Q: The target is a ParA family protein from Vibrionaceae, possibly just one domain of it: MKTKIISAANQKGGVGKTTTLVNLGSELARKRKVLVIDLDPQGNCSKTLTGQRDFKFEETVAALFDKPKVVSIVDLIQPAQLNGNSIENLYVVPADVQLSRVIETSLTKINRERILEKQLAKLGDTYDFILLDTPPNLSLTTLNAIQASV

The starting design is a 63-residue minibinder: IYIRVDSDDDNVRLEFRLYDKDASPADAQEHTLVIPKDVAPEIARALLRMAARNNQPITIAVR

Where do they meet?

A: The binder's second strand pairs with the target backbone at S7, A9 and N10, while its first helix lies against target L24, L28 and F129. Around this hydrophobic patch, the helix forms salt bridges with target K4, E27 and R32. All structures and changes in binding here are computed, not measured.

Q: True or false: with A28Q/E30W/V34S, the binder is predicted to bind less well than the starting design.

A: True, so the start remains the current lead. Binder A28 originally grazes target K12 and G13, while binder E30 and V34 make backbone hydrogen bonds to target K12 and S7, respectively. The mutant cannot be placed reliably on the target, so its contacts are unknown, and the blame cannot be pinned on one replacement.

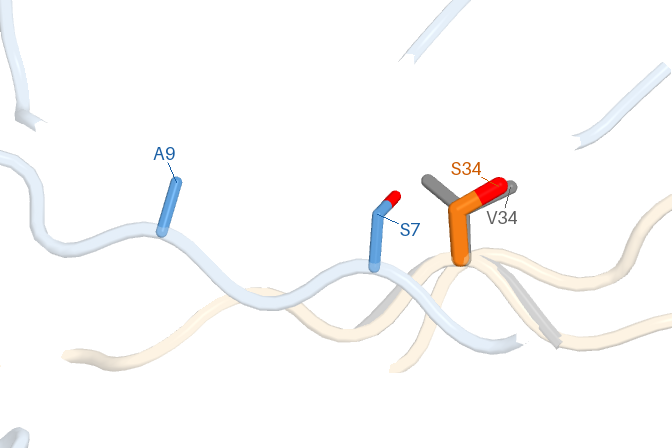
V34S beside target S7 and A9, with the old side chain gray, the new one orange and target residues blue. These views use one predicted model apiece and draw its polar contacts as dashes; only those that persist from model to model count as bonds in the text.

Q: Is the R13Q mutant predicted to be the better binder?

A: No, it is predicted to be far worse, and is dropped. R13, on the binder's first strand, only brushes target A9, yet with glutamine there the model finds no dependable binding position. So faint a contact does not explain so large a loss.

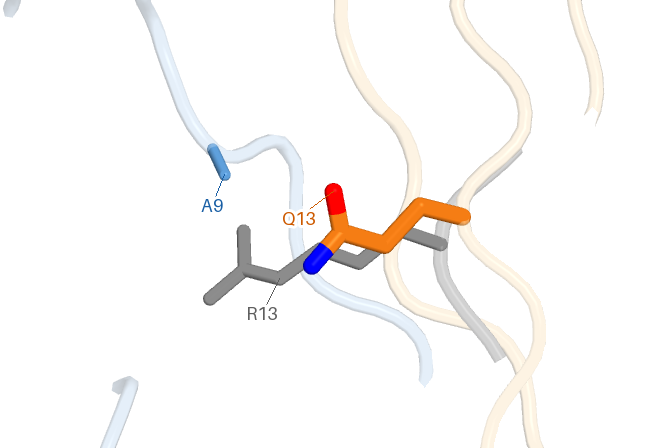
R13Q with target A9.

Q: Does V34I tend to improve or spoil predicted binding?

A: It improves it, and this mutant becomes the current lead. Position 34, on the binder's second strand, keeps its backbone hydrogen bond to target S7, and isoleucine now also rests against target A9. Elsewhere, binder I3 gains contact with target I146. The extra carbon plausibly adds packing while preserving the beta-branched shape that suits a strand.

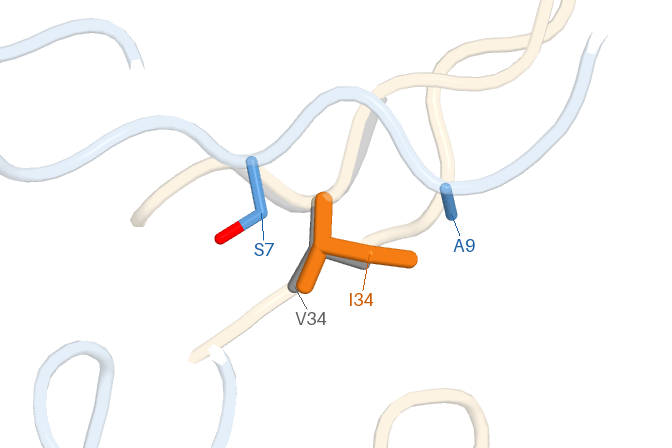
V34I with target S7 and A9.

Q: What's the verdict on H31L?

A: Unfavourable, with much weaker predicted binding, so histidine stays. From the binder's second strand, H31 lies against target Q11, K17 and T20; leucine retains K17 and T20 but not Q11. Binder L18 picks up target G16, but binder F16 and Q29 lose their hold on target T20, and binder I3 leaves target I146. The flat, polar ring may fit this spot in a way a branched hydrocarbon cannot.

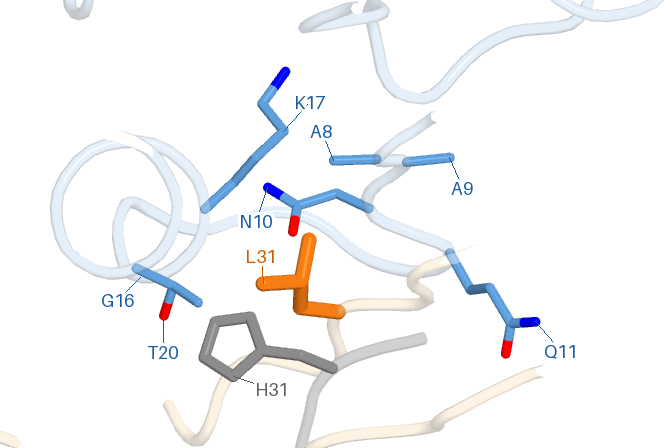
H31L among target residues including Q11, G16, K17 and T20.

Q: Does R13L reduce the binder's predicted affinity?

A: No, it leaves it about as it is, and the current lead keeps R13. Neither arginine nor leucine makes lasting contact with the target here. A positive charge therefore seems dispensable, at least in this lead, and the earlier loss with glutamine remains unexplained.

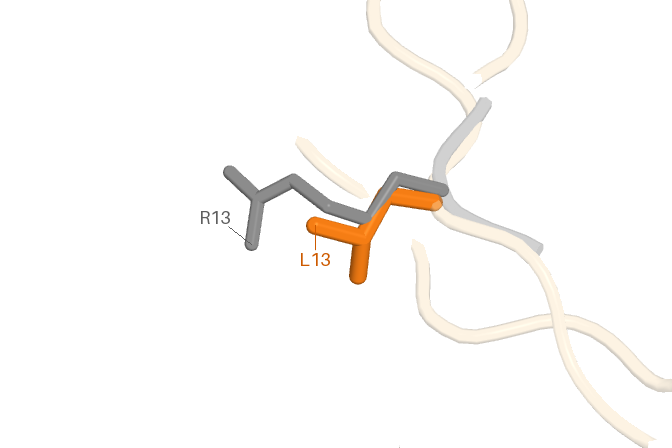
R13L, with no target residue close enough to be drawn.

Q: Rate S7D/L47I/R49E: helps, hurts, or neutral?

A: It hurts predicted binding and is set aside. Binder position 7 has no stable target contact either way, and position 47 touches target L24 as leucine or isoleucine. Binder R49 lies against target E27, so glutamate there brings negative charges together. Repulsion is a reasonable suspect, though R49E is not isolated from its companions.

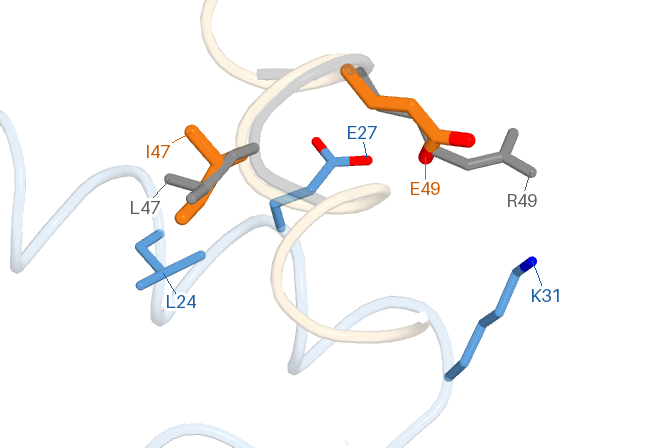
R49E and L47I with target L24, E27 and K31.

Q: True or false: with N11P, the binder is no longer expected to bind as well as the current lead.

A: False; it is expected to bind better, and N11P joins V34I in the current lead. The asparagine, in a binder loop, just skims target S149. Proline has no persistent target contact, and binder I3 loses target I146, so the contacts do not account for the gain. Proline restricts the backbone and might steady the loop in a useful shape.

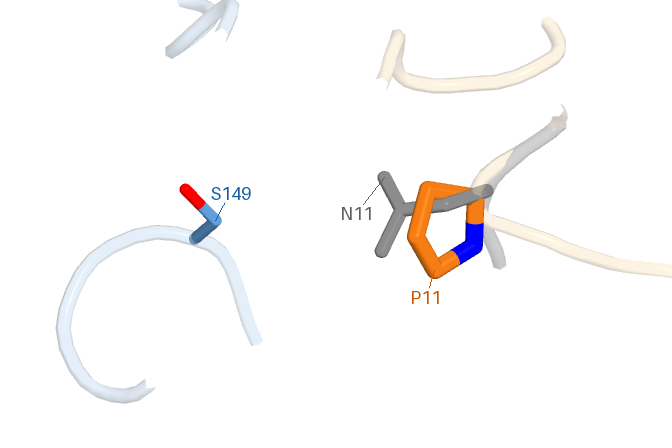
N11P with target S149.

Q: Is the T32V mutant predicted to bind better?

A: No, it is predicted to be comparable, and is not adopted. Binder T32 makes backbone hydrogen bonds to target A9 and N10. Valine, with a methyl in place of the hydroxyl, keeps the A9 bond and packs against target A9 and Q11 instead of N10. Binder E30 also loses its backbone bond to target K12. The new packing may roughly offset the lost hydrogen bonding.

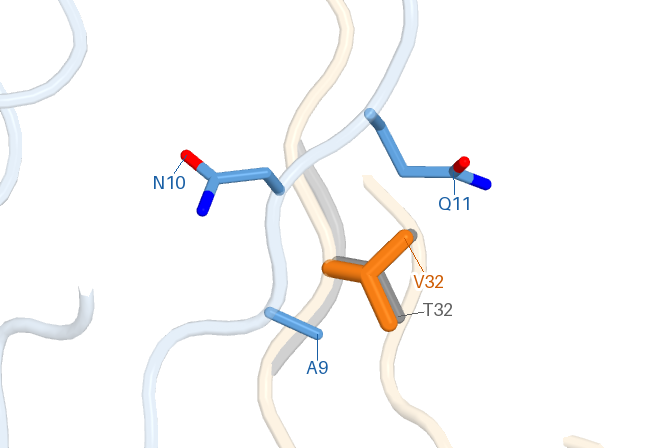
T32V with target A9, N10 and Q11.

Q: Would Q29E improve or spoil binding in the model?

A: It seems to do neither, so the current lead stands. This binder loop residue hydrogen-bonds to target T20 as either glutamine or glutamate. Glutamate adds contact with target V15, and binder R49 is no longer near the similarly charged target K31, but these shifts bring no clear benefit.

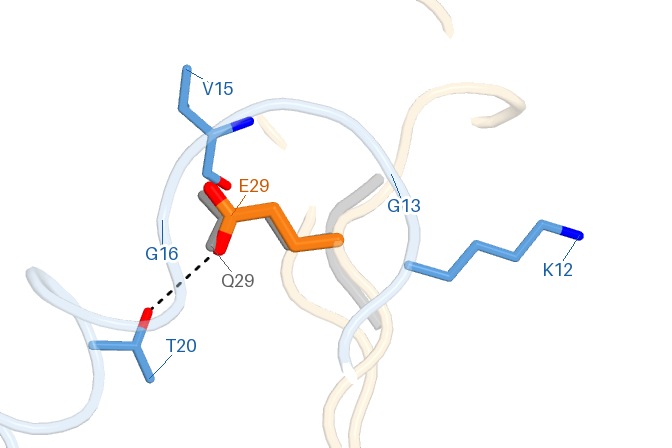
Q29E with target K12, G13, V15, G16 and T20.

Q: What's the verdict on Q29P/E30L/T32V?

A: Favourable: predicted binding improves, and all three enter the current lead. Binder position 29 gives up its hydrogen bond to target T20 and, as proline, only grazes target V15. Binder position 30 trades its backbone bond and packing with target K12 for leucine packing against target Q11. Binder V32 again meets target A9 and Q11 and lacks the N10 bond. Elsewhere, binder I34 loses target A9, and binder M50 loses target T20.

Nonpolar packing around target Q11 and a stiffer binder loop may outweigh these losses. Since T32V alone is neutral, the gain appears to need at least one of the loop replacements.

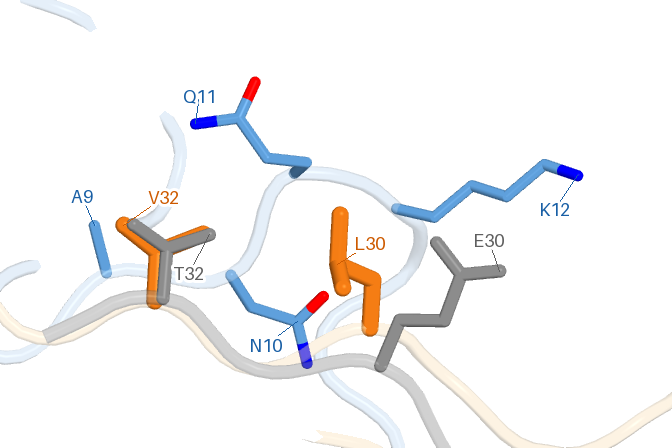
T32V and E30L with target A9, N10, Q11 and K12.

Q: Does D38E reduce the computed affinity for the target?

A: No, it stays about the same, and D38 is retained. Either acid at this position on the binder's helix forms a salt bridge with target K4. The flexible lysine can probably accommodate both side-chain lengths.

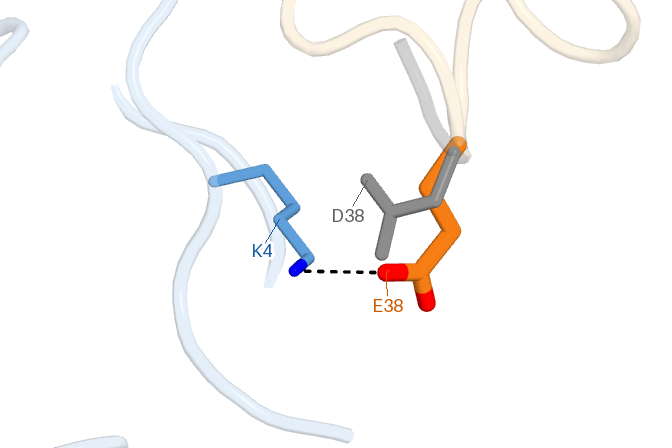
D38E with target K4.

Q: Rate D10E/H31L/I35L: helps, hurts, or neutral?

A: It hurts predicted binding badly and is discarded. Binder position 10 has no settled target contact before or after, and position 35 keeps touching target I6. At binder position 31, histidine rests on target G16 and T20, whereas leucine meets K17 and T20. Binder L30 shifts from target Q11 to V15, binder L33 loses target I6, and binder I43 gains target L24. The earlier result makes H31L a suspect, but this mutant cannot separate the replacements.

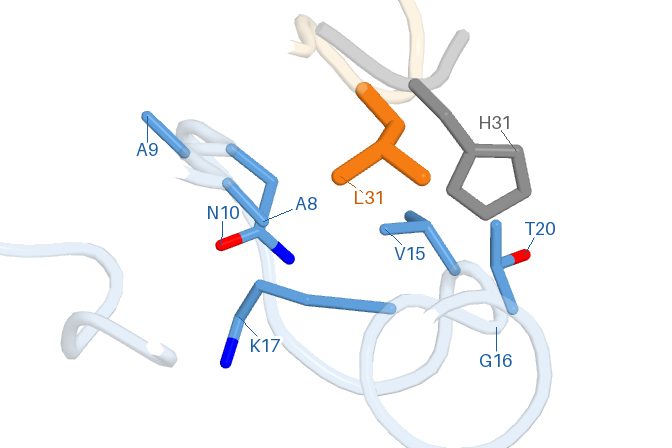
H31L among target residues including V15, G16, K17 and T20.

Q: True or false: with H31L alone, the binder is predicted to bind less well than the current lead.

A: True, far less well, so H31 stays. Leucine again exchanges target G16 for K17. Binder L30 loses target Q11 and binder L33 loses target I6, although binder I43 gains target L24. H31L is thus enough for a large predicted loss, perhaps because it disturbs how the surrounding strand sits. That does not show whether D10E and I35L are harmless.

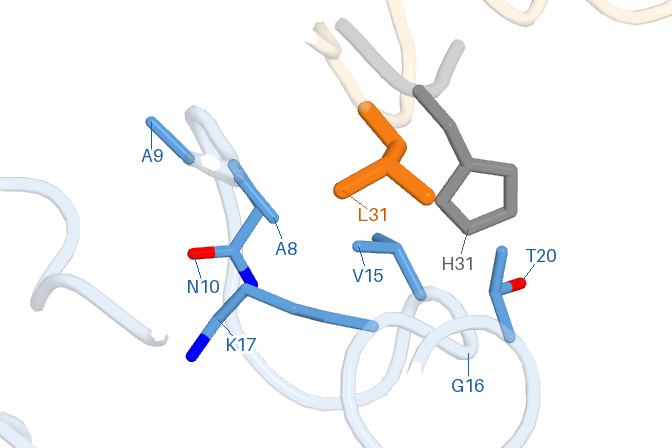
H31L with nearby target residues, including G16, K17 and T20.

Q: Is the I34H mutant predicted to be the better binder?

A: No, the prediction is comparable, and I34 remains. Both residues make the backbone hydrogen bond to target S7, which requires no particular side chain. Isoleucine's packing against target A9 is already absent in the current lead, which may be why replacing it costs little despite its earlier advantage over valine.

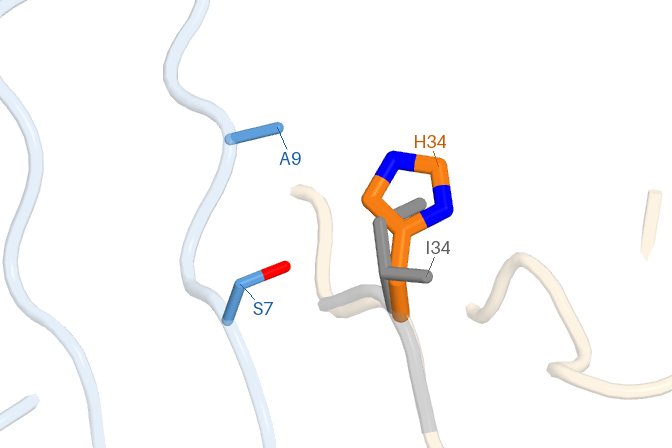
I34H with target S7 and A9.

Q: Does D8I tend to improve or spoil modelled binding?

A: It spoils it severely and is not kept. Neither residue at this binder loop position holds a target contact, but the interface shifts. Binder F16 loses target T20, binder L33 loses target I6, and binder L30 swaps packing against target Q11 for a backbone bond to it. Binder P29 and H31 gain target Q11 and K17, respectively. The effect looks indirect: aspartate often stabilizes turns, and isoleucine might distort this loop.

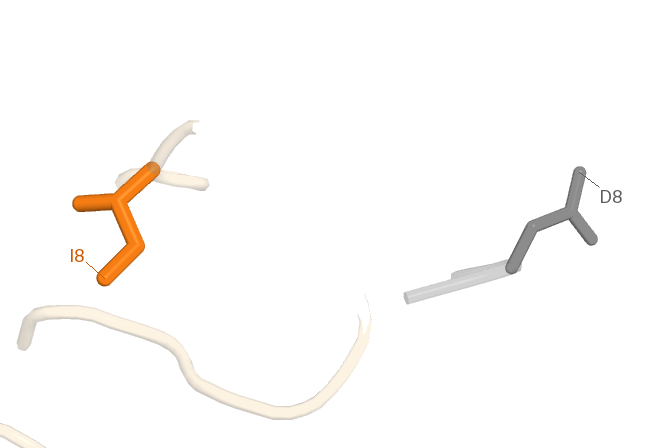
D8I, with the old binder laid onto the new pose and no target residue close enough to be drawn.

Q: What's the verdict on P29I/V32T/A46R?

A: Unfavourable, with weaker predicted binding, so the current lead is unchanged. Binder I29 only skims target Q11, K12 and G16, much as proline skims V15. Binder T32 keeps target A9, but it and binder L30 lose target Q11, while binder I34 regains target A9. On the helix, binder A46 rests on target L28; arginine instead forms a salt bridge with target E27 and nears the positive target K31, while binder R49 loses its own bridge to E27. Lost packing or crowded charges could each contribute.

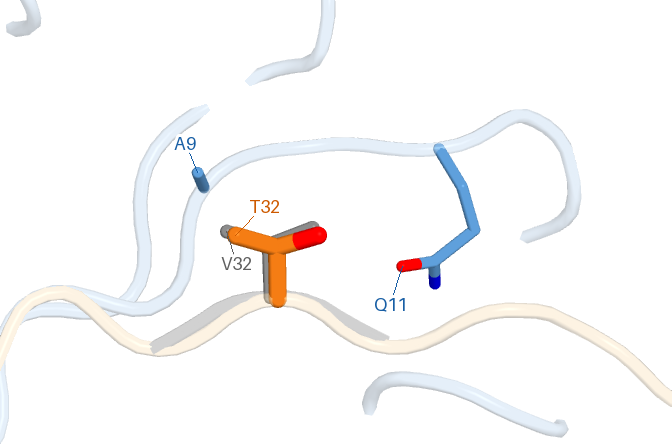
V32T with target A9 and Q11.

Q: Does L47F/R53W/N54L reduce predicted affinity?

A: Yes, greatly, and none of these helix replacements is kept. Binder F47 reaches target T20 as well as L24, and binder position 54 still only brushes target N23. Binder R53 has a salt bridge to target E27; tryptophan hydrogen-bonds there instead and leans on target N23. Binder H31 gains target K17 and binder I43 gains target L24, but binder F16, L30 and L33 lose target T20, Q11 and I6, respectively. The bulky rings may shift the binder, though no single cause is isolated.

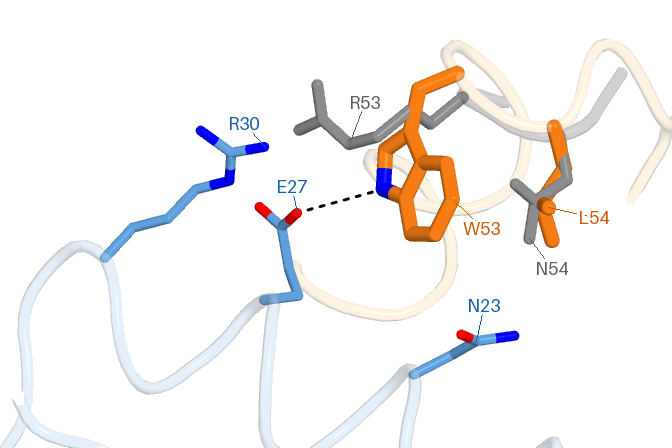
R53W and N54L with target N23, E27 and R30.

Q: Rate P36E/A46V/R53Y: helps, hurts, or neutral?

A: It hurts predicted binding sharply and is dropped. In the current lead, binder P36 and A46 sit against target K4 and L28, respectively, and binder R53 pairs with target E27. The mutant yields no trustworthy bound structure to compare. A looser loop, crowding at target L28 and a lost salt bridge are all possible causes.

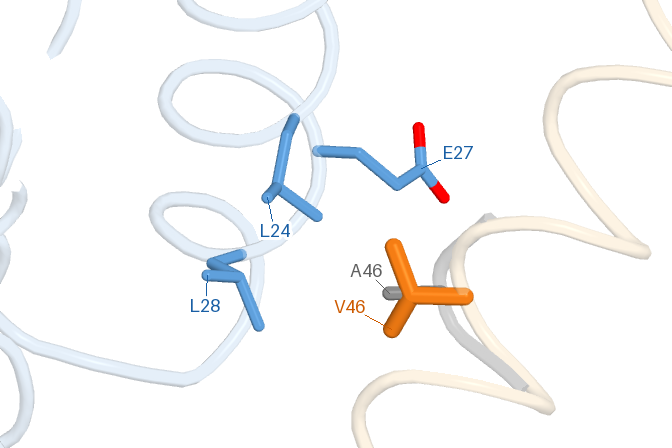
A46V with target L24, E27 and L28.

Q: Which design is best overall?

A: The one carrying N11P/Q29P/E30L/T32V/V34I, which has a confidently modelled interface and is predicted to bind far better than the start: IYIRVDSDDDPVRLEFRLYDKDASPADAPLHVLIIPKDVAPEIARALLRMAARNNQPITIAVR

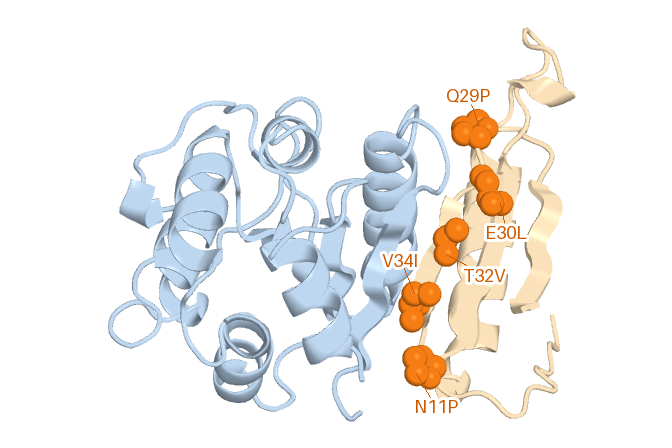
The whole final complex, with the target pale blue, the binder pale orange and side chains that differ from the start as orange spheres.

Q: What does this target want from a binder?

A: The predictions favor a strand whose backbone pairs with target A9 and S7 through binder positions 32 and 34, with hydrophobic L33 and I35 covering target I6. The clearest preference is for histidine over leucine at binder position 31, against target G16 and T20. Binder P29, L30 and V32 are favored as a set, the latter two packing against target Q11. At binder position 34, isoleucine improves on valine, and histidine does about as well in the final design.

Along the helix, the favored design keeps nonpolar V39, I43, A46, L47 and M50 over target I6, L24, L28 and F129. Acids at binder positions 38 and 42 meet target K4 and R32, and arginines at 49 and 53 meet target E27, although most of these positions are never varied alone. Off the interface, the predictions favor binder P11 and D8.

They argue against H31L, D8I and R13Q individually. More tentatively, since the evidence comes from combined replacements, they disfavor an acid facing target E27 and bulkier side chains at binder positions 46, 47 and 53.